User: The target is a DUF3077 domain-containing protein from Pseudomonadota.

Target sequence: MSNKERDHQTAVTWIEGEINNMISDLGKPNASSAATSCITLAYMLRVIDDDEHRHYRARIDQIYASYNASIKQGVAA

Starting binder: MTKEEKRELLEAVAEFAEEAFKDYKDEDPTKPIEFRITLASSGFTLHIRFDPKMARKSIRLVGRLAKEALEELDEEEA

This is the structural model for those sequences.
Amino acid sequence: MSNKERDHQTAVTWIEGEINNMISDLGKPNASSAATSCITLAYMLRVIDDDEHRHYRARIDQIYASYNASIKQGVAA
Amino acid sequence: MTKEEKRELLEAVAEFAEEAFKDYKDEDPTKPIEFRITLASSGFTLHIRFDPKMARKSIRLVGRLAKEALEELDEEEA
């Protein structure tokens, strides 16, 4: 495995871990803060590419969309 | 992001990683490591977090790559 592939795997593992932490923290303020920052930094360091950056940003948006939909269903009086 | 904002961010990341590595070169942390970087030029803030299991790998990754990116910026100005 090349150094570039090893770096990429480390970054993906880090990003996936922060997304899992975000999911556990949904409902709290700033639940996505570490995940979005992690994705942004990995992109700036060029360890993930444009497609991966876009993918992870979309995943965060989808996670919030699903969570918000579940809250609306659960808040019915 | 401007070159100046990118340099400011990369310098902060490299400094943080170097300091964190001194604390954890021989042992894993027992709690998540958290760090906030606020760019003086714009007020933009990054919230960097490393879970204990990933912390040493992640610190080494971001520290090394931030230093490499800073060297690349310096070469572009040569």
């Amino acid at each position: 495995m090349s150094n570039k592939e090893r770096d990429h795997q480390t970054a993906v593992t880090w990003i996936e871990g922060e997304i899992n932490n975000m999911i556990s923290d949904l409902g709290k303020p700033n639940a996505s803060s570490a995940a979005t920052s992690c994705i942004t930094l990995a992109y700036m360091l060029r360890v993930i590419d444009d497609d991966e950056h876009r993918h992870y940003r979309a995943r965060i948006d989808q996670i919030y969309a699903s969570y918000n939909a579940s809250i609306k269903q659960g808040v019915a009086a | 992001m401007t070159k100046e904002e990118k340099r400011e961010l990369l310098e902060a990341v490299a400094e943080f990683a170097e300091e964190a590595f001194k604390d954890y070169k021989d042992e894993d942390p027992t709690k998540p490591i958290e760090f906030r970087i606020t760019l003086a030029s714009s007020g933009f803030t990054l919230h960097i977090r490393f879970d204990p299991k990933m912390a040493r790998k992640s610190i080494r990754l971001v520290g090394r790559l931030a230093k490499e990116a800073l060297e690349e910026l310096d070469e572009e100005e040569a």

Reply: Every structure and outcome here is a computed prediction, not a laboratory measurement.

User: What happens with glutamate in place of binder Leu9, isoleucine in place of Leu46, glutamate in place of Asp51 and valine in place of Leu61?

Reply: On the target, the leucines touch Met44, Ser37, Thr40, Asp7, Thr10 and Ala11, and the aspartate hydrogen-bonds to Asn21. Predicted affinity falls sharply. No reliable pose emerges, perhaps because several nonpolar contacts change together.

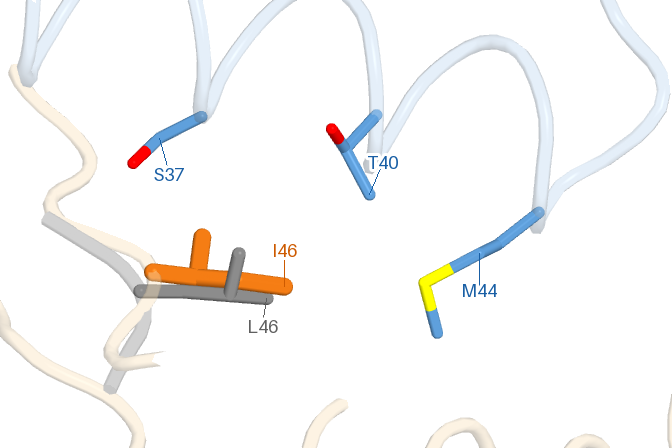
Isoleucine (orange) in place of binder Leu46 (gray), with target Ser37, Thr40 and Met44 (blue). Here and below, any dashes link polar atoms that lie close in one sampled model; the discussion ignores those that don't recur across predictions.

User: And threonine in place of Leu46, valine of Ile48, histidine of Phe50 and aspartate of Ala66?

Reply: The first three, on the binder's second strand, cover target Trp14, Ser37, Thr40 and Leu41; the alanine grazes target Leu45. This variant is expected to be a much weaker binder. Its placement is uncertain, and added polarity probably suits that surface poorly.

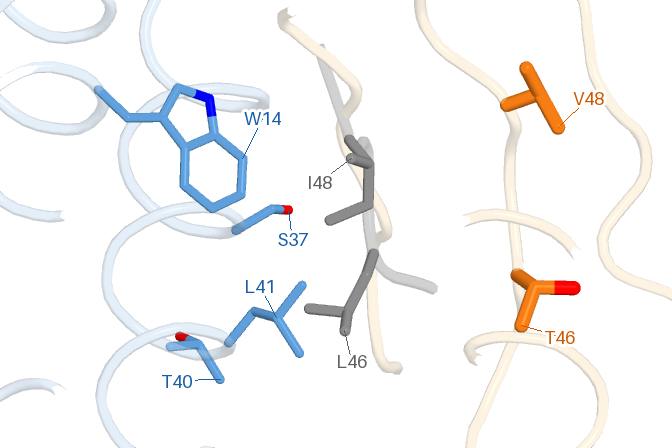
Valine and threonine in place of binder Ile48 and Leu46, with target Trp14 and Ser37.

User: What about tyrosine in place of Leu10, valine of Ile48 and isoleucine of Leu61?

Reply: Leu10 brushes target Leu45, Ile48 meets target Trp14, Ser37 and Leu41, and Leu61 covers target Asp7, Thr10 and Ala11. Predicted affinity is lower. Tyrosine hydrogen-bonds to target Met44's backbone and valine keeps the same partners, but isoleucine loses target Ala11, suggesting a poorer fit.

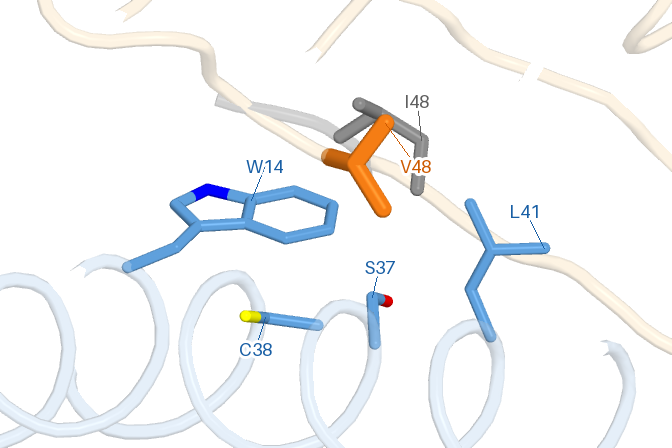
Valine in place of binder Ile48, with target Trp14, Ser37 and Leu41.

User: Leucine in place of Phe44, isoleucine of both Ser58 and Val62, and valine of Ala66?

Reply: Val62, on the binder's second helix, rests against target Trp14, Leu41 and Leu45; the others make little or no contact. The swaps are expected to hurt badly. Both isoleucines reach target Trp14, but position 62 loses target Leu45 and binder Ile48 loses target Leu41. Crowding is plausible.

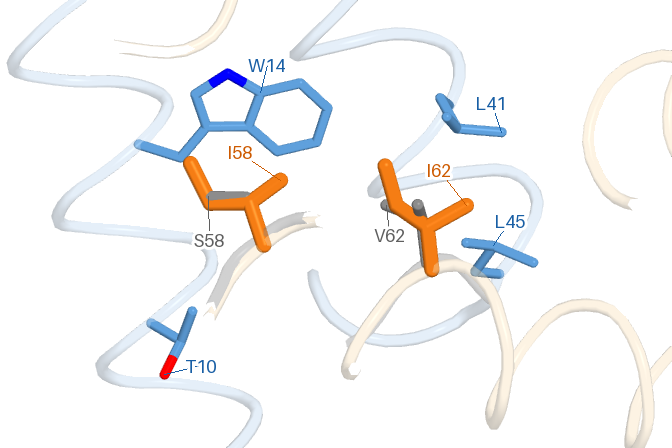
Isoleucines in place of binder Val62 and Ser58, with target Trp14, Leu41 and Leu45.

User: Threonine in place of Lys57, asparagine of Leu61 and methionine of Ala66?

Reply: Only Leu61 packs substantially, against target Asp7, Thr10 and Ala11. The combination is computed to be unfavorable. Methionine reaches target Leu41 and Leu45, but asparagine keeps only target Thr10, a loss that may outweigh the gain.

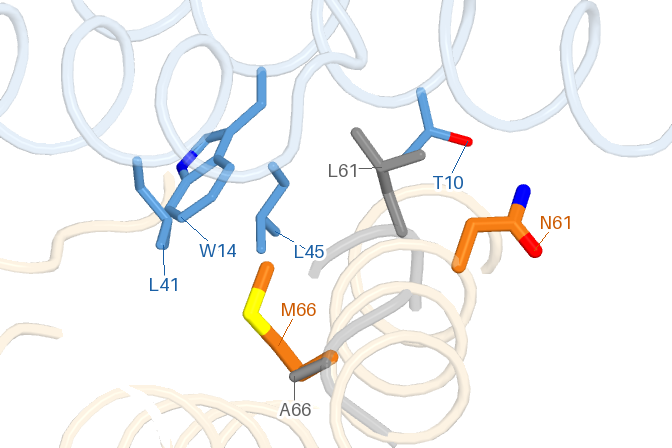
Asparagine and methionine in place of binder Leu61 and Ala66, with target Thr10, Leu41 and Leu45.

User: Tryptophan in place of Phe21, glycine of Met54, glutamine of Arg60 and threonine of Ala66?

Reply: Met54, in a loop, lies against target Thr13 and Trp14, and Ala66 skims target Leu45; the others lack steady contacts. Predicted affinity rises, making this variant the template for further swaps. Glycine gives up the methionine's packing and threonine adds none, so the contacts don't explain the gain.

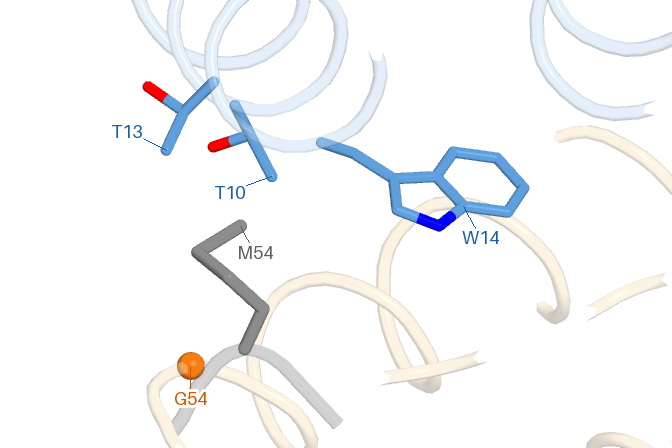
Glycine in place of binder Met54, with target Thr13 and Trp14.

User: How about threonine in place of Leu46, tyrosine of Leu65 and isoleucine of Ala69?

Reply: Leu46 touches target Ser37, Leu65 covers target Leu45 and Val47, and Ala69 grazes target Leu45. Predicted affinity falls. Threonine and tyrosine hydrogen-bond to target Ser37 and Asp7 respectively, yet binder Ile48 loses target Trp14 and Leu41, which may cost more.

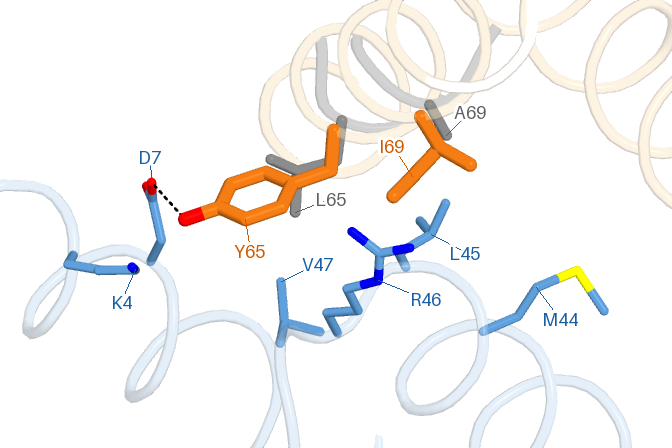
Tyrosine and isoleucine in place of binder Leu65 and Ala69, with target Asp7, Leu45 and Val47.

User: Isoleucine in place of Val13, aspartate of Leu46, histidine of Arg49 and valine of Leu65?

Reply: Arg49 lies along target Glu18 and Ala34, its backbone hydrogen-bonding to target Trp14. The leucines meet target Ser37, Leu45 and Val47, while Val13 brushes target Leu41. Predicted affinity is far lower. No dependable pose results, possibly because shorter side chains leave gaps.

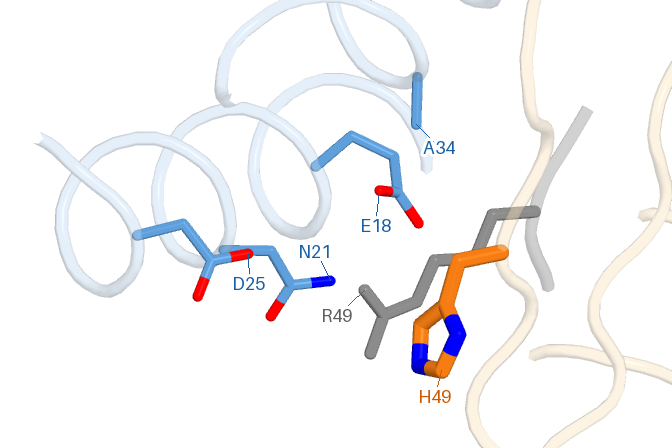
Histidine in place of binder Arg49, with target Glu18 and Ala34.

User: Glutamine in place of Thr45, histidine of both Asp51 and Arg64, and asparagine of Lys57?

Reply: Asp51 hydrogen-bonds to target Asn21 and Arg64 forms a salt bridge with target Asp7; the others make glancing contact. This is computed to be strongly unfavorable. The complex is uncertain, though losing the charge pair may contribute.

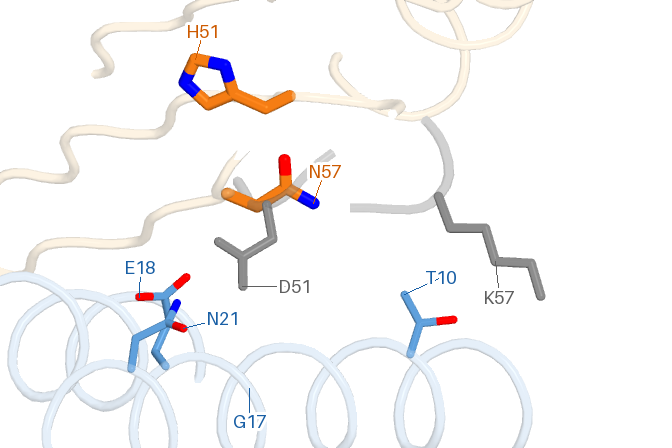
Histidine and asparagine in place of binder Asp51 and Lys57, with target Thr10, Glu18 and Asn21.

User: Tyrosine in place of Phe50, serine of Asp51, glycine of Ala55 and valine of Thr66?

Reply: Phe50 meets target Trp14, Asp51 sits by target Glu18 and Asn21, and the others contribute little contact. A much weaker binder is expected. Serine hydrogen-bonds to both those neighbors and tyrosine keeps target Trp14, but binder Ile48 loses packing. Glycine might also loosen the second helix.

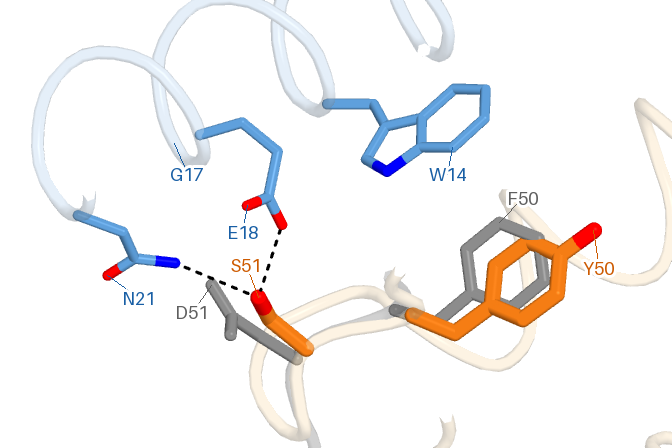
Serine and tyrosine in place of binder Asp51 and Phe50, with target Trp14, Glu18 and Asn21.

User: What of tryptophan in place of His47, glutamine of Lys57 and phenylalanine of Thr66?

Reply: His47 hydrogen-bonds with target Ser33, Ala34 and Ser37, partly through backbone atoms; the others skim target Thr10 and Leu45. Predicted affinity falls steeply. No convincing arrangement appears, and either large ring may fit poorly.

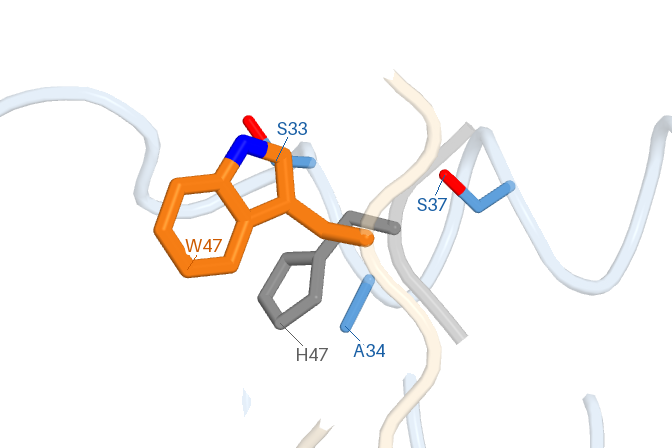
Tryptophan in place of binder His47, with target Ser33, Ala34 and Ser37.

User: Leucine in place of Arg49, aspartate of Lys57, phenylalanine of Arg64 and glycine of Ala69?

Reply: The arginines engage target Glu18 and Asp7, while the others hardly touch. These swaps are expected to hurt greatly. The pose is unresolved, but removing positive charges probably suits those acidic partners badly.

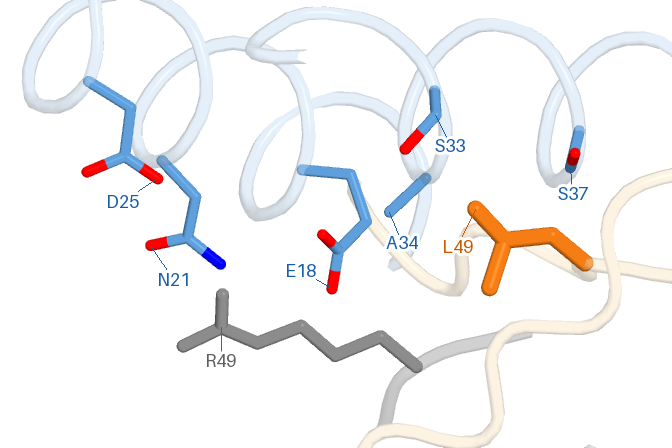
Leucine in place of binder Arg49, with target Glu18, Asp25 and Ala34.

User: Phenylalanine in place of Leu46, tyrosine of Phe50 and asparagine of Asp51?

Reply: The originals contact target Ser37, Trp14 and Asn21 respectively. Predicted affinity is about the same, so the template stays. Phenylalanine adds target Thr40 and asparagine hydrogen-bonds to target Glu18 and Asn21, perhaps offsetting packing lost by binder Ile48.

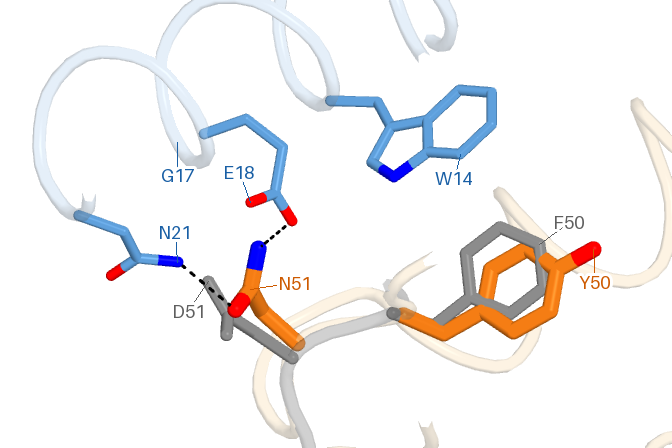
Asparagine and tyrosine in place of binder Asp51 and Phe50, with target Trp14, Glu18 and Asn21.

User: Leucine in place of Lys6, alanine of Asp51 and glutamate of Lys57?

Reply: Lys6 rests on target Met44, Asp51 bonds to target Asn21 near Glu18, and Lys57 grazes target Thr10. Predicted affinity holds roughly level, leaving the template unchanged. Alanine removes both a hydrogen bond and a like-charge pairing, effects that may cancel.

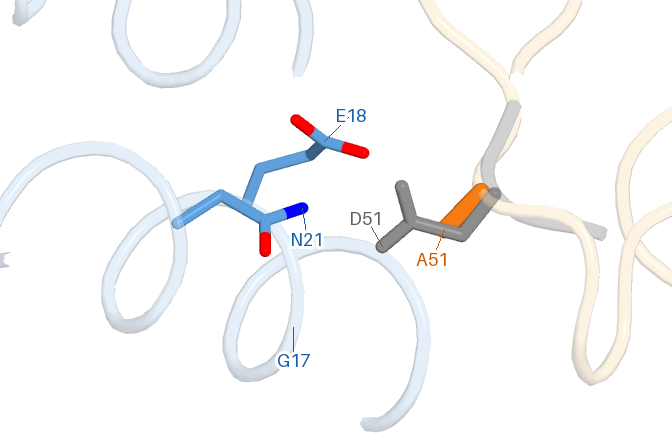
Alanine in place of binder Asp51, with target Glu18 and Asn21.

User: And histidine in place of Lys6, valine of Leu46, aspartate of Leu61 and lysine of Arg64?

Reply: The first two touch target Met44 and Ser37; the latter two both engage target Asp7. Predicted affinity is much lower. There is no trustworthy pose, but aspartate would plausibly sacrifice packing and repel target Asp7.

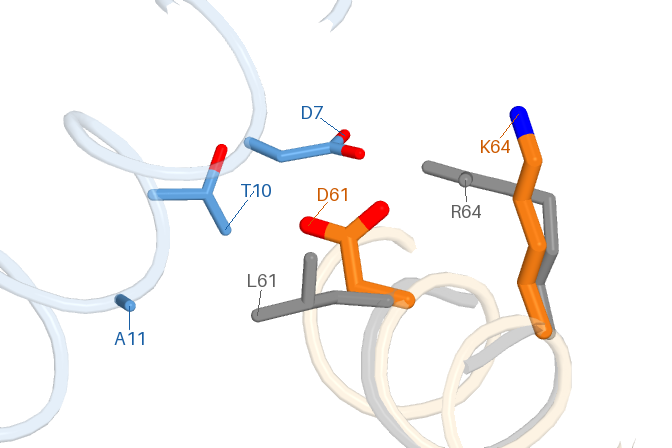
Aspartate and lysine in place of binder Leu61 and Arg64, with target Asp7, Thr10 and Ala11.

User: Aspartate in place of Glu5, glutamate of Phe16, valine of Tyr24 and glutamine of Ser58?

Reply: The first three, on the binder's first helix, lack steady target contacts; Ser58 brushes target Thr10 and Trp14. This variant is expected to be a stronger binder and becomes the template. The longer glutamine settles against target Trp14, a possible contributor, though no swap is isolated.

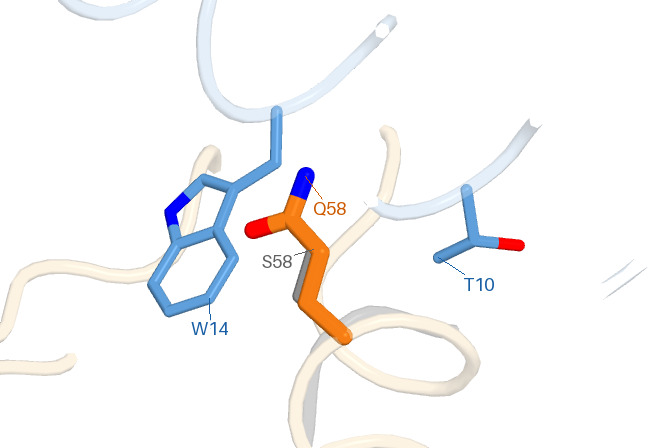
Glutamine in place of binder Ser58, with target Thr10 and Trp14.

User: Asparagine in place of Arg49, serine of Lys57, phenylalanine of Thr66 and isoleucine of Ala69?

Reply: Arg49 now forms a salt bridge with target Glu18; the rest lightly touch target Thr10 or Leu45. The set is computed to be highly unfavorable. Placement is unreliable, with the missing charge and added bulk both possible causes.

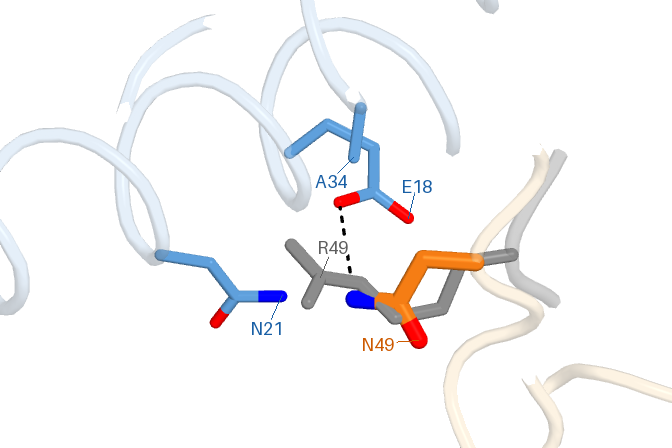
Asparagine in place of binder Arg49, with target Glu18, Asn21 and Ala34.

User: Glutamine in place of Leu9, leucine of Lys57, threonine of Val62 and glycine of Ala69?

Reply: Leu9 covers target Met44 and Val62 meets target Trp14 and Leu41; the others are marginal. Predicted affinity falls a long way. No clear pose emerges, perhaps because polar groups now face greasy partners.

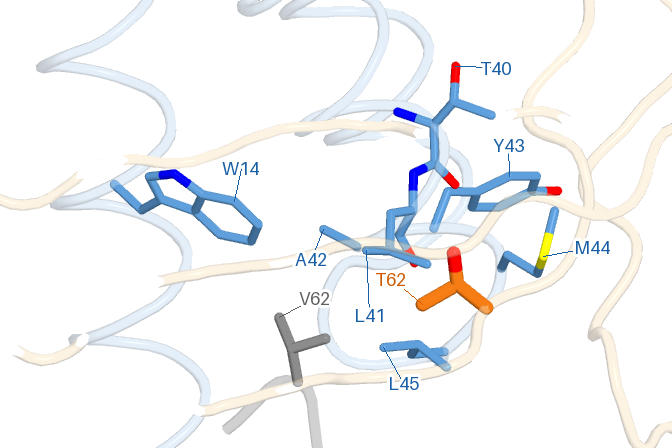
Threonine in place of binder Val62, with target Trp14 and Leu41.

User: Valine in place of Ile37, leucine of Phe44 and glutamate of Lys57?

Reply: The two strand residues have no lasting target contact, and Lys57 skims target Thr10. The swaps are expected to help and join the template. Glutamate still makes little contact, while binder Leu46 regains target Thr40. The contacts leave the cause unclear.

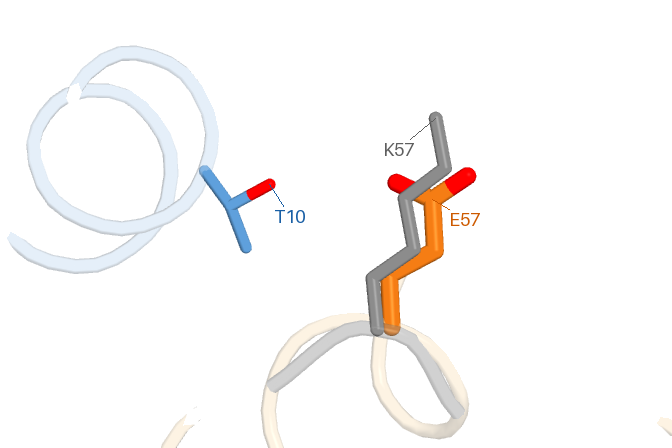
Glutamate in place of binder Lys57, with target Thr10.

User: Which design comes out best, and what does this target want?

Reply: That latest template, with predicted affinity far higher than the starting binder's: MTKEDKRELLEAVAEEAEEAWKDVKDEDPTKPIEFRVTLASSGLTLHIRFDPKGAREQIQLVGRLTKEALEELDEEEA

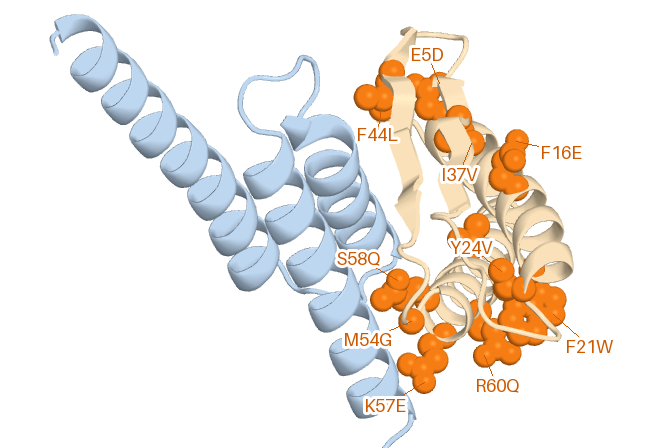
The final complex, with the target pale blue, the binder pale orange and side chains that differ from the start as orange spheres.

The predictions favor a strand and a helix sharing the nonpolar surface around target Trp14, Leu41 and Leu45. Binder Ile48, Phe50, Val62 and Leu65 supply hydrophobic packing there, joined by Gln58. Binder Leu9 and Leu10 cover target Met44, binder Leu61 fits target Thr10 and Ala11, and binder position 46 appears to suit leucine or phenylalanine.

Around that patch, they favor binder His47 hydrogen-bonding to target Ser33, and binder Arg49 and Arg64 pairing with target Glu18 and Asp7. Binder positions 51 and 57 tolerate some change.

Because swaps come in groups, individual preferences remain inferences. Still, the predictions argue against making the hydrophobic positions polar, replacing those arginines, adding bulk at binder positions 47, 62 or 66, or counting on extra hydrogen bonds to make up for lost packing.